Q: The target is the PIN domain nuclease of a Streptacidiphilus jiangxiensis toxin-antitoxin system: MTSSSLRAVPDASAVLAFVFDEQGAHAVEQLLPVSAIGTDNLTEVLVRCHARGYQRTGQELAADLQALGLQVVNGTTADQAARAAELVHLSKLEKDKHNGRTLARGDGQALALAERLGLPVVTGDTLWTELQHLVQVQIALFR

The starting binder is a nanobody, numbered sequentially: QVQLVESGGGLVQPGRSLRLSCAASGYTSGFYAMAWYRQAPGKQRELVASIFSSRFKYYADSVKGRFTISRDNGKNTVYLQMNSLKPEDTAVYYCNVEKSPYWGQGTQVTVSS

Folding the sequences together gives this model.
Amino acid sequence: MTSSSLRAVPDASAVLAFVFDEQGAHAVEQLLPVSAIGTDNLTEVLVRCHARGYQRTGQELAADLQALGLQVVNGTTADQAARAAELVHLSKLEKDKHNGRTLARGDGQALALAERLGLPVVTGDTLWTELQHLVQVQIALFR
Amino acid sequence: QVQLVESGGGLVQPGRSLRLSCAASGYTSGFYAMAWYRQAPGKQRELVASIFSSRFKYYADSVKGRFTISRDNGKNTVYLQMNSLKPEDTAVYYCNVEKSPYWGQGTQVTVSS
Repeated sequence: MTSSSLRAVPDASAVLAFVFDEQGAHAVEQLLPVSAIGTDNLTEVLVRCHARGYQRTGQELAADLQALGLQVVNGTTADQAARAAELVHLSKLEKDKHNGRTLARGDGQALALAERLGLPVVTGDTLWTELQHLVQVQIALFR
Repeated sequence: QVQLVESGGGLVQPGRSLRLSCAASGYTSGFYAMAWYRQAPGKQRELVASIFSSRFKYYADSVKGRFTISRDNGKNTVYLQMNSLKPEDTAVYYCNVEKSPYWGQGTQVTVSS
């Protein structure tokens, strides 16, 4: 695995928008060949696909996504885990500014991976753009 | 609960085409994941093609390039267009929705000279 060709970290919502053919699916499809995802966020994608009756195994679905270019980053460092937890906590401290919305655990994990890789994160959740001051990478919306 | 009715099978010569249809009922809204399986005599049922979304389809290697899965806008009917049929495609074809445990009677496809 080489990170020299990587340009983005999509969150689960972005990958799901492609798989489910939702608004923004085309933009995400174009990013997949240069995208990285952590195993925790991949798990969320697979769980959501199984909930909708995906016919093949999770391993086969993951292989299909990788064949489209999505690169799975194996392993989460303790520093990534700590940073993800910190981002979730910081979002909760500001929840009154964001109509009570906060980052979920998976959101923190995607942001922490993006920071470790020095890559922009791509999401469908507008809350994240309101939290740009908390993160050290660019947040982009795919729709 | 879920009812599945397959149709469109028949006896055809190698190289010809057939179009299978499956009507799925039991819900007020359409189904999200739809698929075709087949079972030849003495073999286990195998996945032939699935449609999860218009952008995310799967085909078994043995049928890739020859078969096309599609569905109606209401997601109540799934189709399998089978071109360039081979004797090895001979089987009973079944549809499935959302990986449910319910199956219809299937439709027989026989490819023989």

A: All structures and effects described here are a model's predictions, not measurements, and real binding may differ.

Q: The first variant changes the binder's phenylalanine 52 to tryptophan, arginine 55 to tyrosine and tyrosine 58 to glutamine. On the target, Phe52 touches Val19, Phe20, Cys49, Arg52 and Tyr54, Arg55 forms salt bridges with Asp21 and Glu29, and Tyr58 meets Arg56. Is this affinity-enhancing, affinity-reducing or neutral?

A: Strongly affinity-reducing, by prediction. No reliable pose emerges, but tyrosine cannot form salt bridges, and tryptophan may crowd its site. The starting design remains the template, the best so far.

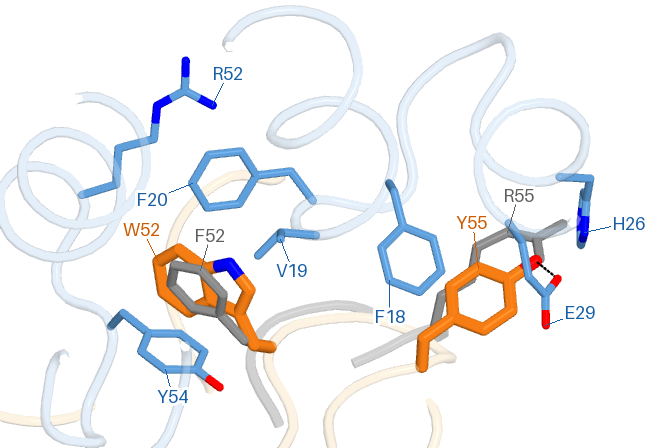
Phenylalanine 52 to tryptophan and arginine 55 to tyrosine near target Val19, Phe20 and Glu29, with old side chains gray, new ones orange and target residues blue. Only one of the repeated predictions is pictured each time, with dashes for its possible hydrogen bonds; only those that persist from model to model count as bonds in the text.

Q: Next come alanine 35 to glycine, asparagine 96 to tryptophan and valine 97 to isoleucine. Ala35 rests against target Gln55, Asn96 hydrogen-bonds to it and Val97 grazes it. What happens to binding?

A: Predicted binding decreases sharply. The model cannot place the binder confidently; perhaps tryptophan is too bulky beside target Gln55.

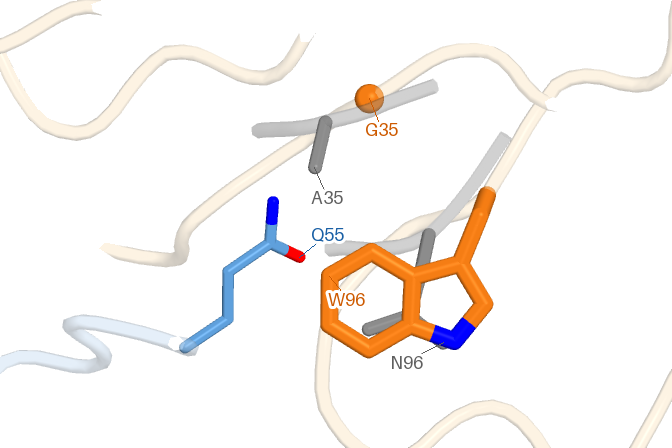
Asparagine 96 to tryptophan and alanine 35 to glycine beside target Gln55.

Q: Take phenylalanine 31 to arginine, serine 54 to asparagine and glutamate 98 to glycine. Phe31 has no stable contact, Ser54 hydrogen-bonds to target Asp21, and Glu98 brushes target Arg52, Gly53 and Gln55. Is this a stronger binder or a weaker one?

A: A stronger one in the prediction, so it becomes the template. Arg31 lies against target Phe20, and binder Ala33 gains a backbone-to-backbone hydrogen bond with target Arg52, although binder positions 32 and 54 lose their hydrogen bonds. Glycine may let the neighboring loop settle, but no single mutation can be credited.

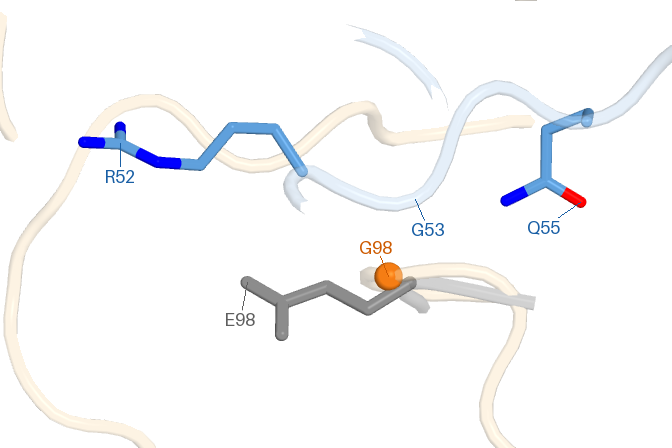
Glutamate 98 to glycine near target Arg52, Gly53 and Gln55.

Q: Besides its salt bridges, binder Arg55 touches target Phe18, Ala25 and His26, while Gly98 only skims the target. Could arginine 55 to phenylalanine with glycine 98 to glutamate give a tighter hold?

A: No, the modelled hold is far looser. Phe55 still touches target Phe18, Asp21 and Glu29, but offers the two acids no positive charge. That is a likely cause, though restoring Glu98 may contribute.

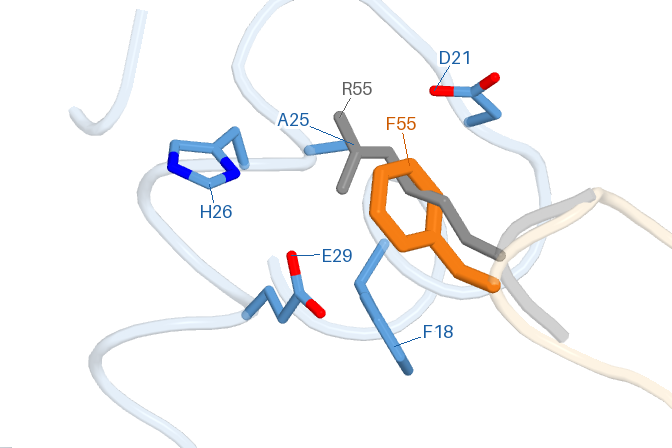
Arginine 55 to phenylalanine among target Phe18, Asp21, Ala25, His26 and Glu29.

Q: Suppose alanine 33 to tyrosine and serine 53 to arginine are introduced. Ala33 has that backbone bond to target Arg52, while Ser53 hydrogen-bonds to the target's Val19 backbone and touches its Asp21. What would happen?

A: Binding is expected to weaken greatly. There is no dependable pose, but both small residues sit close to the target's backbone, where large replacements plausibly cannot fit.

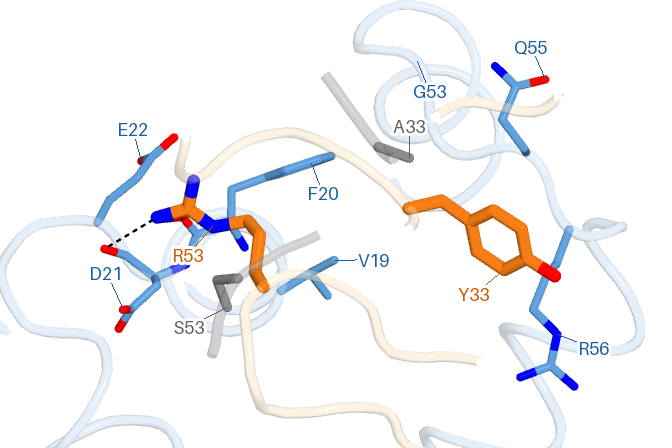
Serine 53 to arginine and alanine 33 to tyrosine near target Val19, Asp21 and Gly53.

Q: How would you classify glycine 98 to glutamine with lysine 99 to valine? Gly98 makes only glancing contact, and Lys99 lies along target Gly53 and Gln55.

A: As affinity-reducing in the model. Gln98 picks up those two contacts, but Val99 has none, and binder Arg31 and Arg55 lose some packing. A short, branched valine probably lacks lysine's reach.

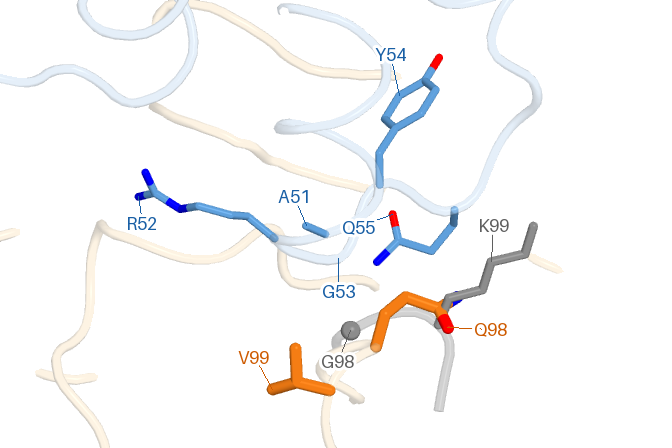
Glycine 98 to glutamine and lysine 99 to valine beside target Gly53 and Gln55.

Q: Now consider phenylalanine 52 to leucine, phenylalanine 56 to histidine and lysine 99 to tryptophan. Phe52 covers the patch around target Val19 and Phe20, and Lys99 meets target Gly53 and Gln55. Phe56 nestles among target Phe18, Val19, Leu61, Asp64, Leu65 and Leu68. How does binding respond?

A: Computed binding decreases steeply, with no trustworthy pose. Polar histidine may suit the largely hydrophobic pocket poorly, though the three effects cannot be separated.

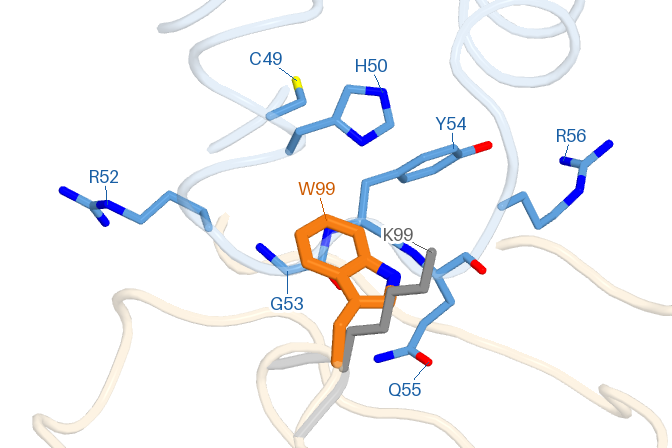
Lysine 99 to tryptophan, laid onto the template's pose, near target Gly53, Tyr54 and Gln55.

Q: In the template, Tyr32 leans on target Arg52 and Asn96 has no lasting contact. Does tyrosine 32 to phenylalanine with asparagine 96 to leucine make a stronger or weaker binder?

A: A weaker one, as predicted. Phe32 keeps the contact and Leu96 reaches target Gln55, with small gains and losses elsewhere. The contacts do not clearly explain the decline.

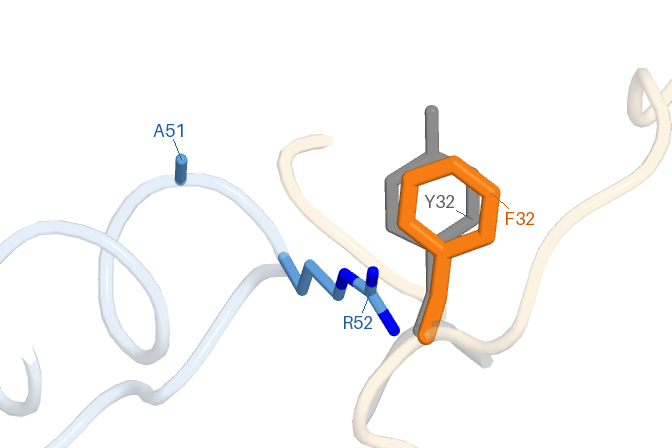
Tyrosine 32 to phenylalanine beside target Ala51 and Arg52.

Q: Could tyrosine 58 to glycine, asparagine 96 to phenylalanine and glycine 98 to serine tighten the hold? Tyr58 rests on target Arg56, and the other two hardly engage.

A: No, a much looser hold is predicted, and the binder's placement is uncertain. Glycine removes the ring that meets target Arg56, and phenylalanine may overfill position 96.

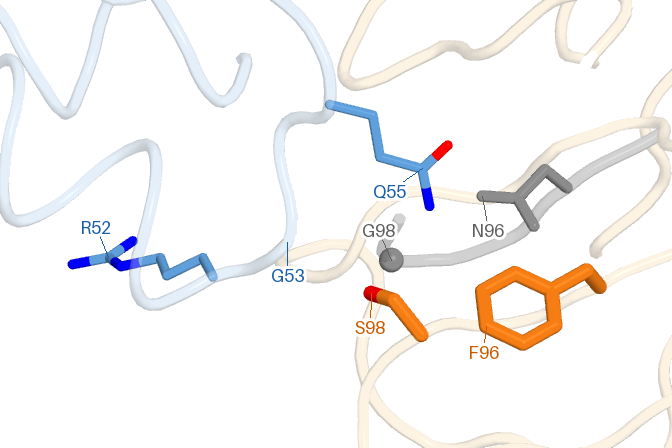
Glycine 98 to serine and asparagine 96 to phenylalanine near target Arg52, Gly53 and Gln55.

Q: Suppose the mutations are tyrosine 32 to glutamate, arginine 55 to threonine and lysine 99 to threonine. On the target, Tyr32 meets Arg52, Arg55 pairs with Asp21 and Glu29, and Lys99 touches Gly53 and Gln55. What follows?

A: Binding would probably weaken greatly, and the model finds no convincing pose. Threonine has neither the length nor the charge to bridge the two acids, which may be part of the reason.

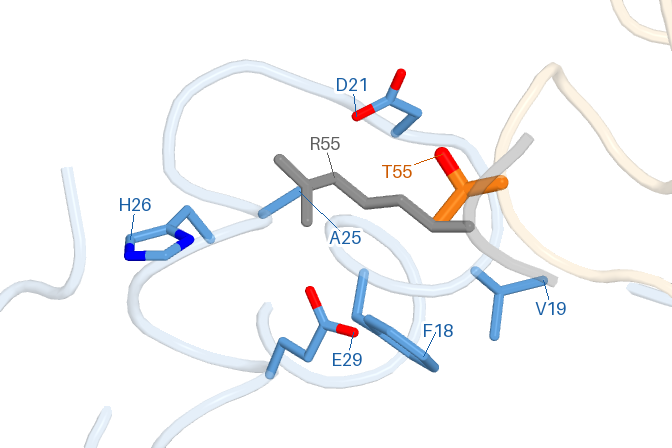
Arginine 55 to threonine, laid onto the template's pose, near target Phe18, Asp21 and Glu29.

Q: How would you classify tyrosine 32 to glutamate with arginine 55 to serine? These again replace the partners of target Arg52 and the acidic pair.

A: As strongly affinity-reducing, by prediction. The pose shifts, neither new residue keeps a contact, and binder Arg31 leaves target Phe20. Glutamate might seem a natural partner for target Arg52, yet no salt bridge appears to offset the two lost.

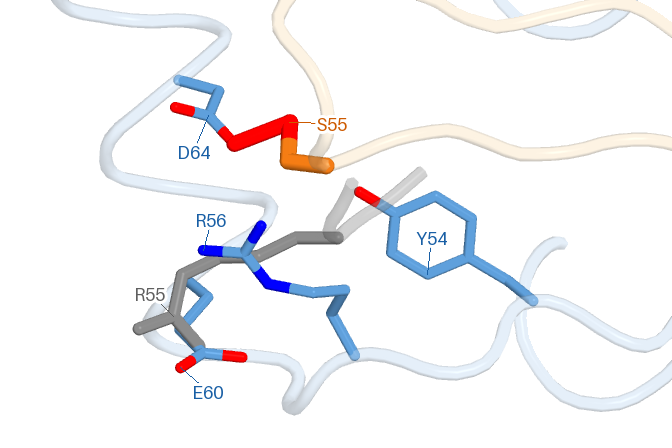
Arginine 55 to serine, with the template laid onto the variant's pose, near target Tyr54, Arg56, Glu60 and Asp64.

Q: What happens to binding with asparagine 96 to histidine and glycine 98 to arginine? Asn96 has no steady partner, and Gly98 grazes target Arg52, Gly53 and Gln55.

A: It decreases greatly in the model. Arg98 hydrogen-bonds to the target's Gln55 and Gly53 backbone, but His96 stays unengaged, and binder Arg31, Ala35 and Leu47 lose contacts. The new bonds may come at the expense of the wider fit.

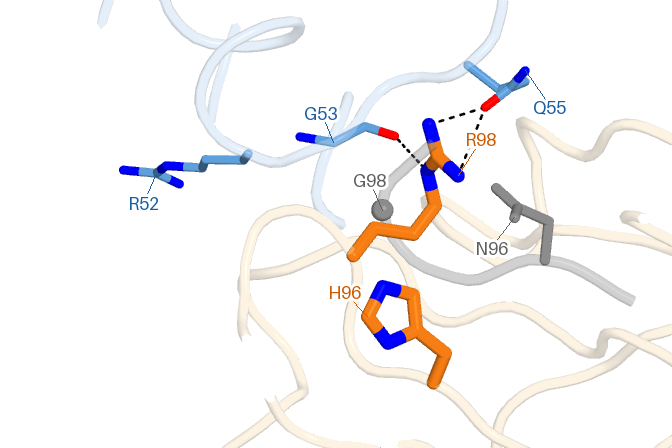
Glycine 98 to arginine and asparagine 96 to histidine beside target Arg52, Gly53 and Gln55.

Q: Take alanine 33 to glutamate, arginine 55 to lysine and tyrosine 58 to glutamate. The old residues meet the target's Arg52 backbone, acidic pair and Arg56, respectively. Stronger or weaker?

A: Far weaker, as modelled, and in a different pose. Lys55 hydrogen-bonds to target Gln30, Glu58 finds no partner, and Glu33 lands near the like-charged target Asp64. The added negative charges may disfavor the original arrangement.

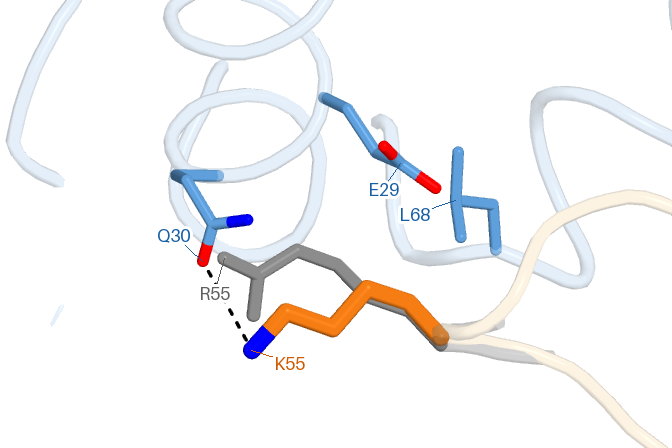
Arginine 55 to lysine, with the template laid onto the variant's pose, near target Glu29, Gln30 and Leu68.

Q: Could arginine 31 to isoleucine, tyrosine 32 to phenylalanine and arginine 55 to lysine give a tighter hold? Their current target partners include Phe20, Arg52 and the acidic pair, respectively.

A: No, the predicted hold is looser. Ile31 only brushes target Arg52, while Phe32 touches target Phe20 and Arg52. Lys55 keeps the salt bridge to target Glu29 but not Asp21, suggesting that arginine's broad guanidinium group spans the pair better.

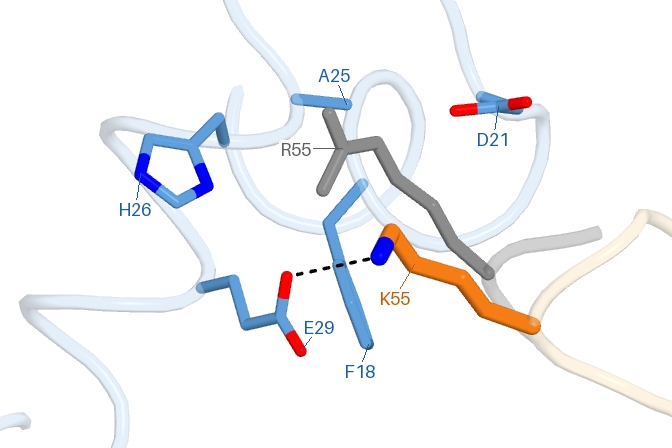
Arginine 55 to lysine among target Phe18, Asp21, Ala25, His26 and Glu29.

Q: Suppose arginine 31 to methionine and phenylalanine 52 to leucine are introduced. Arg31 touches target Phe20, and Phe52 contacts target Val19, Phe20, Cys49, Arg52 and Tyr54. What would binding do?

A: It is expected to improve, and this variant becomes the template. Leu52 keeps all those contacts except target Arg52, which now hydrogen-bonds to the backbone of Met31. Binder Tyr58 gains a hydrogen bond to target Arg56, and binder Ala33 meets target Tyr54. The smaller leucine may allow closer seating, though either mutation could be responsible.

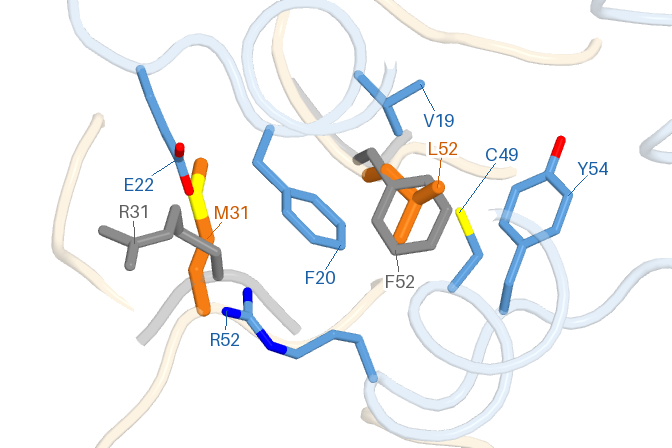
Phenylalanine 52 to leucine and arginine 31 to methionine near target Val19, Phe20, Cys49, Arg52 and Tyr54.

Q: How would you classify leucine 52 to isoleucine with phenylalanine 56 to tyrosine? Leu52 covers that same patch, and Phe56 fills the pocket lined by target Phe18, Leu61, Leu65 and Leu68.

A: As strongly affinity-reducing in the prediction, with no reliable pose. Isoleucine branches nearer the backbone and tyrosine adds a hydroxyl, so either could upset a snug hydrophobic fit.

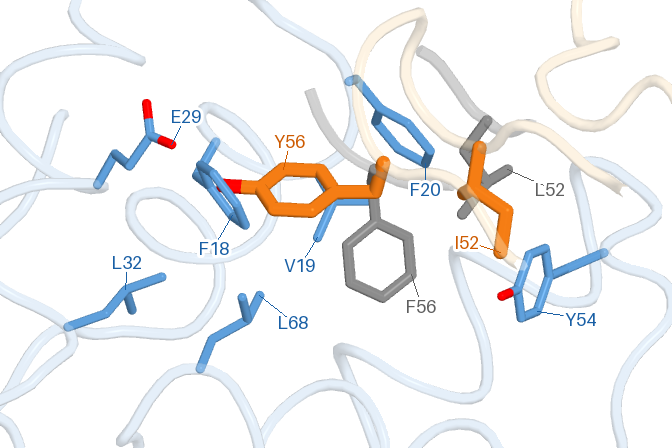
Phenylalanine 56 to tyrosine and leucine 52 to isoleucine, laid onto the template's pose, near target Phe18, Val19, Tyr54 and Leu68.

Q: Which design is best overall?

A: The one carrying Met31, Leu52, Asn54 and Gly98: QVQLVESGGGLVQPGRSLRLSCAASGYTSGMYAMAWYRQAPGKQRELVASILSNRFKYYADSVKGRFTISRDNGKNTVYLQMNSLKPEDTAVYYCNVGKSPYWGQGTQVTVSS

It is predicted to bind far better than the start, with moderate confidence in its interface.

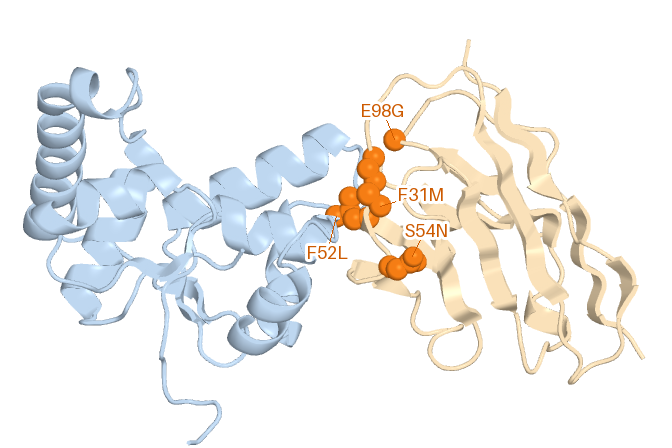
The whole final complex, with the target pale blue, the binder pale orange and side chains that differ from the start as orange spheres.

Q: What does this target want from a binder?

A: The predictions favor an interface centered on the nanobody's CDR2 loop: leucine at 52 against target Val19 and Phe20, a small serine at 53 bonding to the target's backbone, arginine at 55 bridging target Asp21 and Glu29, and phenylalanine at 56 in the leucine-lined pocket. Around that core, they favor binder Met31, Tyr32 and Ala33 against target Arg52, binder Tyr58 on target Arg56, and binder Lys99 along target Gly53 to Gln55.

They disfavor replacing binder Arg55, even with lysine, putting polar rings at 56 or acids at 32, 33 and 58, and adding bulk at 33, 53, 96 or 98. Because every variant combines mutations, each of these preferences remains an inference.